# Designing a minibinder against a dinitrogenase iron-molybdenum cofactor protein

A histidine stood at one end of the site, just where the target's chain left a loop and wound into a helix. Small residues and several arginines followed along that helix, with a neighbouring helix completing the surface. The target was a dinitrogenase iron-molybdenum cofactor protein from Actinomycetaceae, or possibly one domain of it, and the binder was an 84-residue helical miniprotein. All structures and binding effects described here came from computation, and none was measured.

Target sequence: MKLAIPVTPDGAVDHRWGRAHNVAVVDIADDDTVSSWDVHEVSWDELHDSGTHGAHHARIVRWLRENAVEAVIVNHCGQGMVNTMQKMGLLIVWDADGDAAVCVDAAVPRIREALQGDVAAG

Starting binder: SYMSERELREIMEEVRKLQTLALIMVVLKDVALDLAETKEQVREILRREKEGLKKDLGMDGEEVDRAFEEAEKELIAAVEKANQ

Structure prediction before any mutation:
């Protein structure tokens, strides 16, 4: 399964989702180990103000779809983007802070339970 | 009708692209409804957003044109109803 988490250059959680400069796509193997950690320089901080508001949200939607993201790990997120990600069926893990790798490891069991046990349990 | 493995993969990829476009249109309609008070404003906002998709994301073509035509009709109806 693939997760997205915004990161700072020193590997901490970036508290901004829609204005993040870097977002890691993290692939979690079936045994819950991290099989890849791929940092994308998305430059959403620079792009947020360069075009229309809708195009920026569309940019984020397409990026999430192209990377097959199933869950995002964030500190906080603007309501418009929350609404959008919920309509995409993405799981949102809130209040992530500090070391991003630690946050991913802590979130994996919760995400697995929500996605697998999940659709029927609601 | 019968389809090859390659044709099936191509259809599935097209379905994924259409699903992504549908999600994007949900977002753009929300933006337009927040800003538009008249049908003329709906048309102008959607025109700008369509241009933005092409410029920033390279998204255009018949499917995009139809999606924006449908969004325009839906939003004009919503704005006229809210104003009456």
């Amino acid at each position: 399964m693939k997760l997205a988490i915004p990161v700072t250059p020193d590997g901490a959680v970036d508290h901004r989702w829609g204005r993040a400069h870097n977002v890691a796509v993290v692939d979690i193997a079936d045994d819950d180990t991290v099989s890849s950690w791929d940092v994308h320089e998305v430059s959403w901080d620079e792009l947020h103000d360069s075009g229309t508001h809708g195009a920026h949200h569309a940019r984020i939607v397409r990026w999430l779809r192209e990377n097959a993201v199933e869950a995002v790990i964030v500190n906080h997120c603007g309501q418009g983007m929350v609404n959008t990600m919920q309509k995409m069926g993405l799981l949102i893990v809130w209040d992530a802070d500090g070391d991003a790798a630690v946050c991913v490891d802590a979130a994996v069991p919760r995400i697995r339970e929500a996605l697998q046990g999940d659709v029927a349990a609601g | 009708s019968y389809m090859s493995e390659r044709e099936l993969r191509e259809i599935m990829e097209e379905v994924r692209k259409l699903q992504t476009l549908a999600l994007i249109m949900v977002v753009l309609k929300d933006v337009a409804l927040d800003l538009a008070e008249t049908k003329e404003q709906v048309r102008e906002i959607l025109r700008r957003e369509k241009e933005g998709l092409k410029k920033d994301l390279g998204m255009d073509g018949e499917e995009v044109d139809r999606a924006f035509e449908e969004a325009e009709k839906e939003l004009i109806a919503a704005v006229e109803k809210a104003n009456q």

The binder's first helix laid T20, L23, I24, V27 and L28 against the target, flanked by a hydrogen bond from Q19 to target R65 and a salt bridge from D30 to target K87. Its second helix offered E49 near the histidine, target H53, while D56 paired with target R59 and L57 rested on target A58, R59 and R62. Each round mutated the best design so far, called the parent, and compared the variant with it.

## The surface around target A58 and R59

In round 1, the variant with I24→M and L53→E was predicted to perform far worse against the target than the parent. Binder I24 had rested on target A58 and V61, and binder L53 had grazed A58. The variant could not be placed on the target with confidence, so there were no new contacts to inspect. A charge beside this nonpolar patch may have been costly, but the two mutations could not be judged separately.

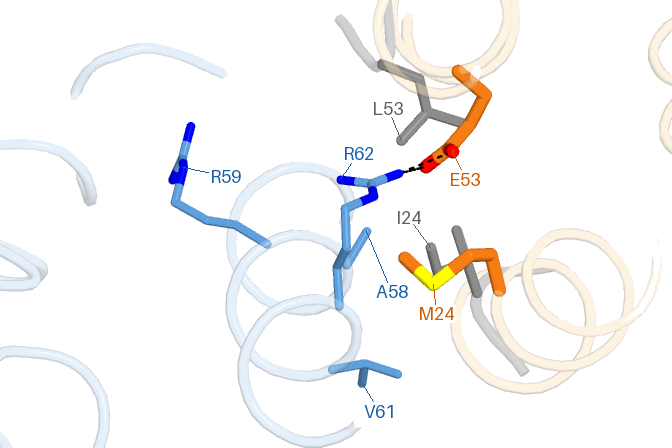
Binder I24→M and L53→E near target A58, R59, V61 and R62, with old side chains in gray, new ones in orange and target residues in blue. Each close-up shows one of several predicted models, with close polar atoms joined by dashes; the description keeps to bonds found in a majority of the models.

Carrying T20→I and L57→M, the binder of round 2 was expected to attach more firmly, and it became the parent. Binder T20 had touched target R62, and isoleucine reached A58 as well. Binder M57 kept the leucine's contacts, including a backbone hydrogen bond to target R62, and extended to target A55. Both mutations plausibly improved the cover over these small alanines, though this round could not divide the credit. Elsewhere, binder E49 gained a hydrogen bond to the backbone of target H53, and the salt bridge from binder D30 to target K87 disappeared.

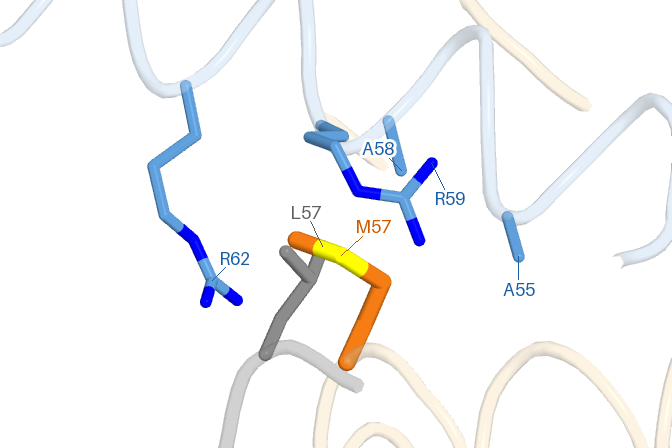
Binder L57→M beside target A55, A58, R59 and R62.

The predicted effect of D56→S, in round 3, was much weaker binding. The aspartate on the binder's second helix had formed a salt bridge with target R59, whereas serine only brushed A55 and R59. Small contacts shifted elsewhere, but the simplest reading was that a short, neutral side chain could not replace the charge pair.

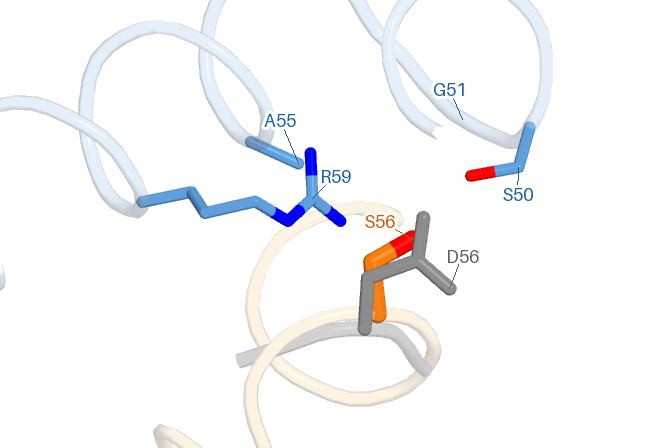
Binder D56→S with target S50, G51, A55 and R59.

Round 4 combined L23→F and G52→R, and the variant was predicted to fare far worse than the parent. Binder L23 had lain against target K87 and M88, while binder G52 had only skimmed target T52 and A55. No reliable binding arrangement emerged. Both replacements added bulk, and arginine brought positive charge toward an already basic surface, so either could have been responsible.

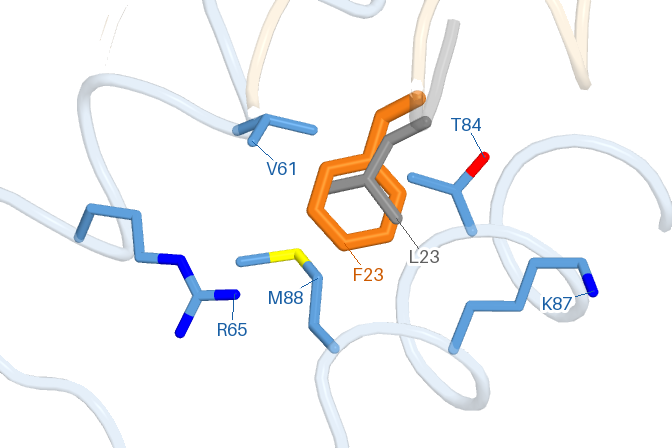
Binder L23→F, with the variant laid onto the parent's pose, near target V61, R65, T84, K87 and M88.

With M57→E, the binder of round 5 was expected to hold the target far less firmly. The methionine had spread across target A55, A58, R59 and R62, and the glutamate variant found no dependable pose. Nearby arginines might seem to invite an acid, but an arginine also has a hydrocarbon stem. Together with the alanines, those stems probably made a surface better suited to a nonpolar side chain.

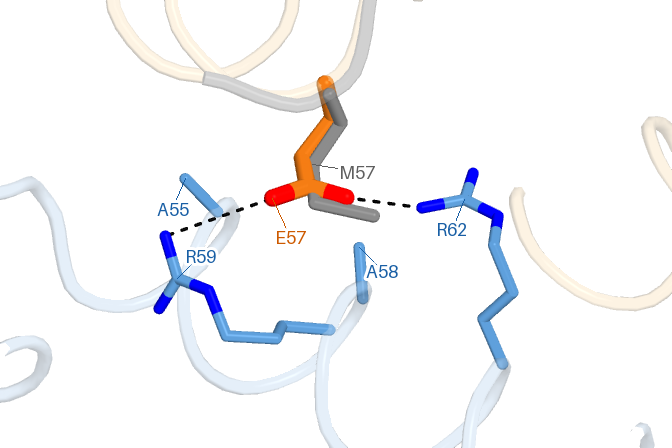
Binder M57→E against target A55, A58, R59 and R62.

Round 6 made the reversion M57→L, and its computed effect was a large weakening of binding. Leucine still met target A58, R59 and R62 and kept the backbone hydrogen bond, but it missed A55. Contacts along the binder's first helix also shifted. Because binder I20 remained, this round isolated the value of methionine. Being nonpolar was apparently not enough, and its longer, unbranched chain seemed to fit better.

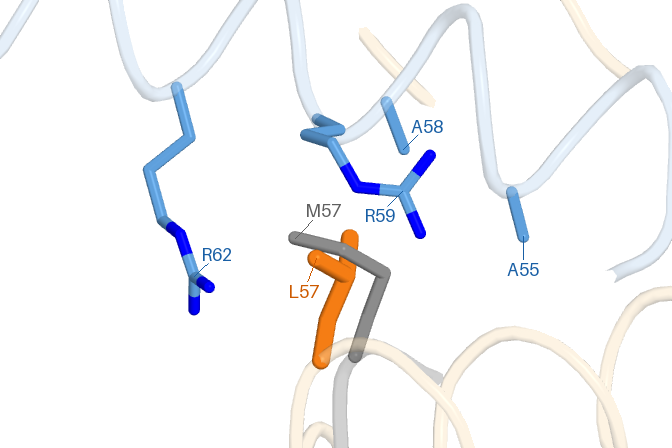
Binder M57→L beside target A55, A58, R59 and R62.

Against the target, the D56→I variant of round 7 was predicted to perform far below the parent. Isoleucine could not form the salt bridge to target R59, and the modelled complex became uncertain. Since a small polar residue and a larger nonpolar one had both fared poorly here, the missing negative charge was the likeliest common cause.

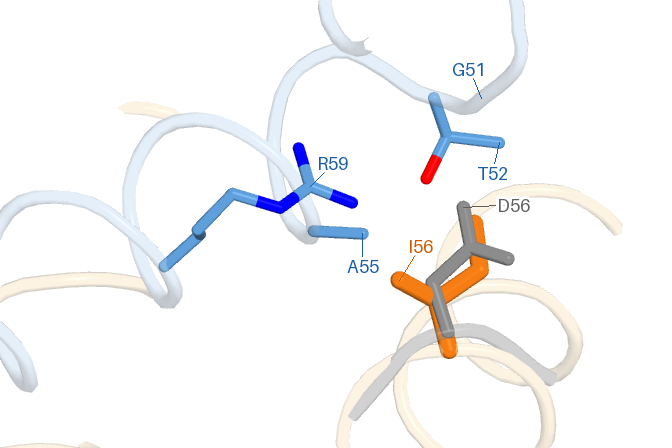
Binder D56→I near target G51, T52, A55 and R59.

## The flanks at target K87, H53 and R65

In round 8, the binder carrying V26→P was expected to attach more firmly, and the mutation was carried forward. Valine and proline alike made only glancing contact with target K87, and binder M57 lost its backbone hydrogen bond to target R62. The contacts did not explain the gain. Proline lacks the amide hydrogen that normally helps hold a helix together, so it may have altered the shape of the binder's first helix.

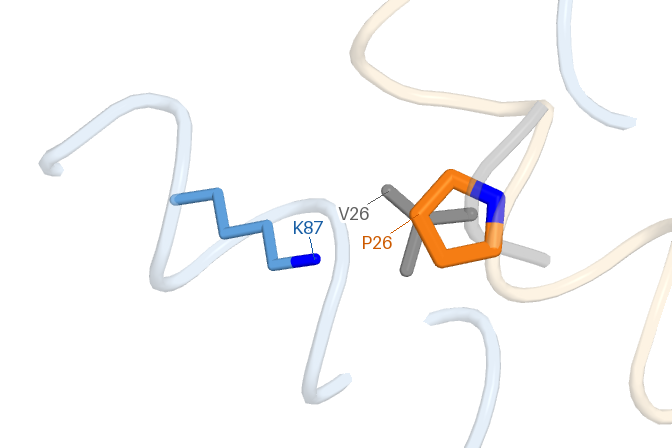
Binder V26→P next to target K87.

The predicted consequence of E49→M, in round 9, was much weaker binding. The binder's glutamate had leaned on target H53 and hydrogen-bonded to the backbone of H53 and G54. With methionine, no convincing complex formed. The first turn of a helix exposes backbone NH groups and carries a partial positive charge, so a carboxylate probably capped the target helix in a way methionine could not.

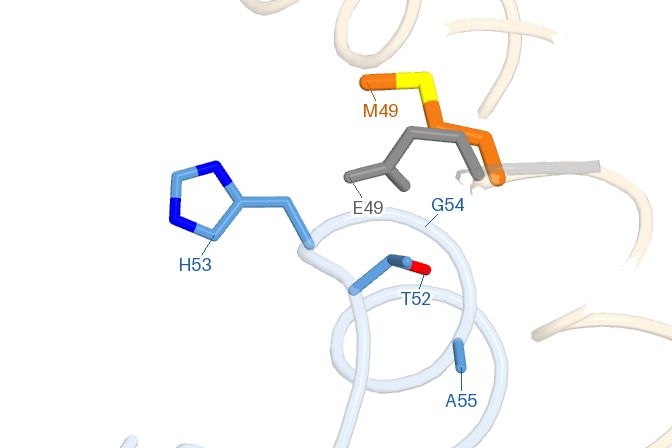
Binder E49→M near target T52, H53, G54 and A55.

Round 10 paired L23→Y with M57→R, and this variant was computed to perform far worse than the parent. Binder L23 had contacted target K87 and M88, and binder M57 had covered the patch from target A55 to R62. The variant's position on the target was left unresolved. The new arginine may have been repelled by target R59 and R62, or the tyrosine may have been too bulky, and the pair could not distinguish these explanations.

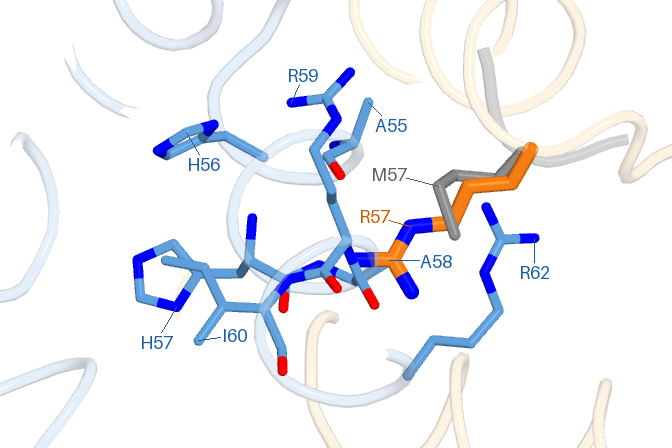
Binder M57→R, with the variant laid onto the parent's pose, near target A55, H57, A58, R59 and R62.

Bearing Q19→L and M57→L, the binder of round 11 was expected to attach less firmly. At binder position 19, a hydrogen bond to target R65 gave way to simple packing. Binder L57 rested on target A55, A58 and R59 and regained the backbone hydrogen bond to R62, but no longer packed against that arginine. Leucine reached A55 this time, so that contact alone was unlikely to explain the preference for methionine. The separate effect of Q19→L remained unknown.

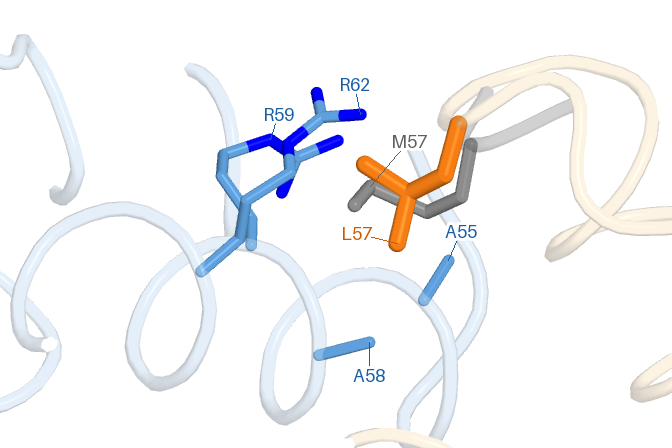
Binder M57→L among target A55, A58, R59 and R62.

The computed effect of V31→H, in round 12, was stronger binding, and this variant became the parent. Both the old and the new side chain on the binder's first helix lay against target H53, and the only other change was that binder I24 lost touch with target G54. A flat, polar ring may have suited the target histidine better than valine did, although the contacts did not establish why.

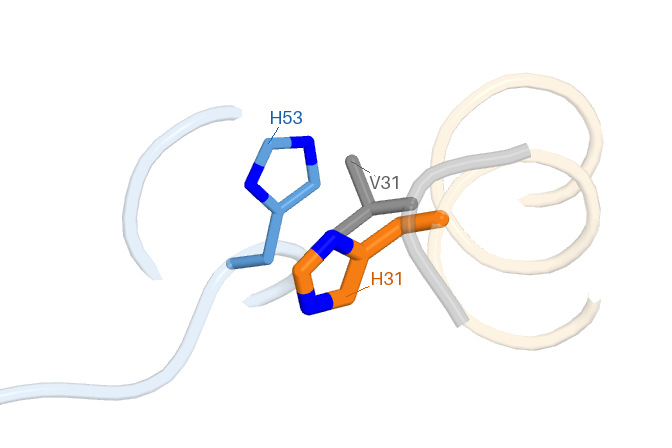
Binder V31→H beside target H53.

## The helix face at target V61 and R62

Against the target, the I20→L variant of round 13 was predicted to perform on par with the parent, which was retained. Leucine covered target A58, V61 and R62 just as isoleucine had, and binder M57 recovered its backbone hydrogen bond to R62. The branching of the side chain seemed to matter little here.

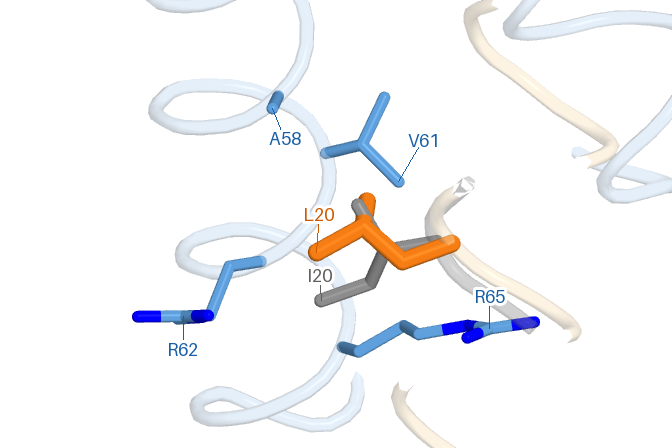
Binder I20→L with target A58, V61, R62 and R65.

Carrying I20→R, the binder of round 14 was expected to attach about as firmly as the parent, so isoleucine again stayed. Arginine met the same target residues, A58, V61 and R62. Its hydrocarbon stem presumably supplied the packing while its charged tip stayed clear of the target's arginines.

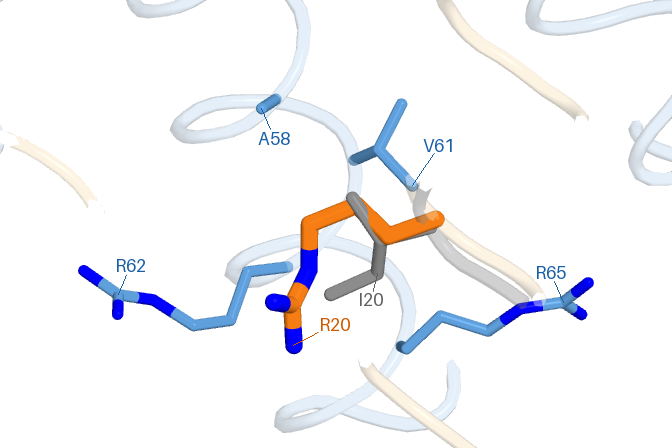
Binder I20→R with target A58, V61, R62 and R65.

## The two ends of the target helix

Round 15 introduced L28→F and E49→N, and the computed effect was much weaker binding. Binder F28 sat on target G54 as the leucine had. Binder N49, however, only grazed target T52 and G54, without the glutamate's backbone hydrogen bonds, and several contacts from the binder's first helix slipped away. The lost helix cap was a plausible cause, though the phenylalanine could have contributed.

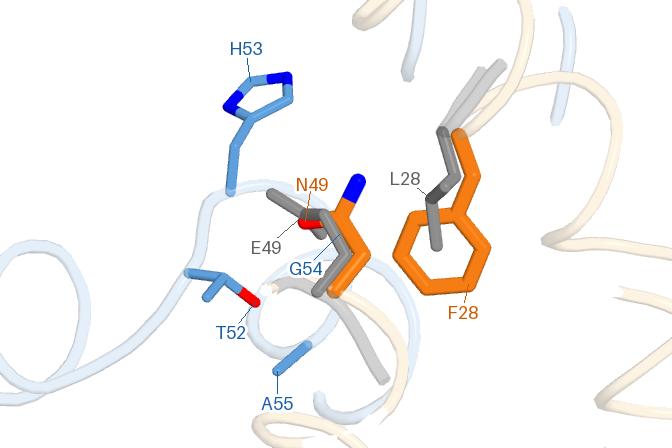
Binder E49→N and L28→F around target T52, H53, G54 and A55.

In round 16, the E49→T variant was predicted to perform far worse than the parent. Threonine made no lasting contact with the target, so the hydrogen bonds to the backbone of target H53 and G54 were gone. Binder L53 also left target A55, which binder D56 now touched. Taken with the methionine and asparagine variants, this suggested that the position needed glutamate's combination of reach and charge.

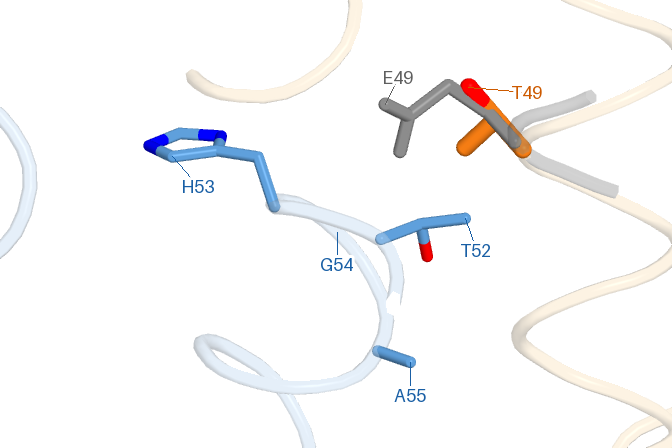
Binder E49→T near target T52, H53, G54 and A55.

With R16→W, the binder of round 17 was expected to attach far less firmly. The arginine on its first helix had made only marginal contact with target R65, yet the tryptophan variant yielded no trustworthy pose. So slight a contact did not account for so large a change.

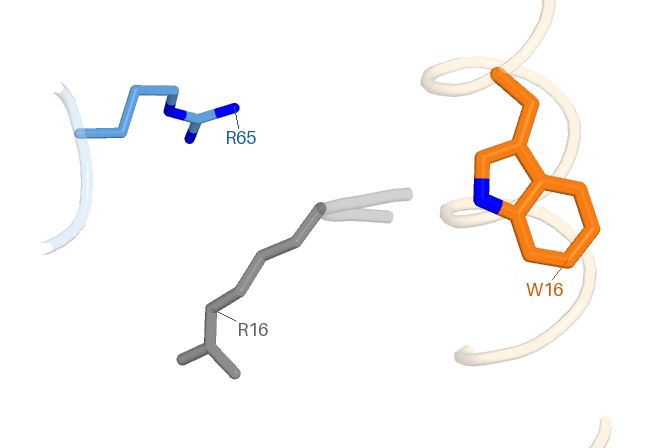
Binder R16→W, with the variant laid onto the parent's pose, beside target R65.

## The interface as a whole

The best design was the variant from round 12, carrying T20→I, V26→P, V31→H and L57→M. It was predicted to bind far better than the starting design, and its interface was modelled with confidence.

Final binder: SYMSERELREIMEEVRKLQILALIMPVLKDHALDLAETKEQVREILRREKEGLKKDMGMDGEEVDRAFEEAEKELIAAVEKANQ

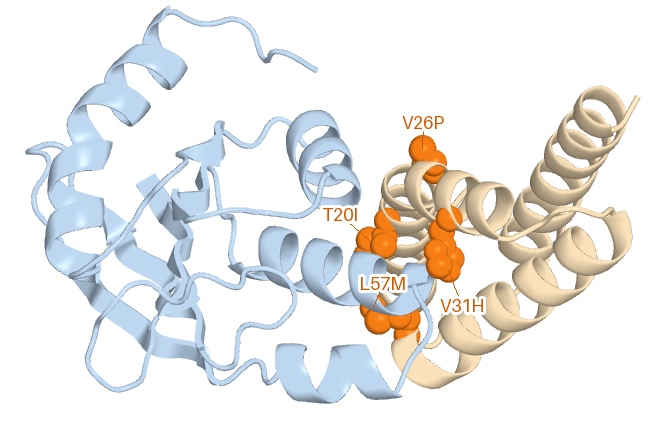
The whole final complex, with the target in pale blue, the binder in pale orange and the side chains that differ from the start as orange spheres.

The predictions favored three anchors on the binder's second helix: a glutamate at 49 to reach the backbone of target H53 and G54, an aspartate at 56 to pair with target R59, and a methionine at 57 to lie across target A55, A58, R59 and R62. They argued against neutral replacements for either acid, and against leucine or glutamate in place of the methionine.

On the binder's first helix, they favored histidine at 31 against target H53 and, for unclear reasons, proline at 26. Position 20 accepted isoleucine, leucine or arginine, each with enough hydrocarbon to cover target A58, V61 and R62. Binder L23, I24, V27 and L28 supplied the remaining nonpolar packing and Q19 a hydrogen bond to target R65, though none was tested alone. Tryptophan at binder position 16 was disfavored, as was every paired mutation that put an aromatic ring at 23 or 28. Overall, the predictions favored aliphatic side chains across the middle of the site, with acids placed at the start of the target helix and opposite target R59.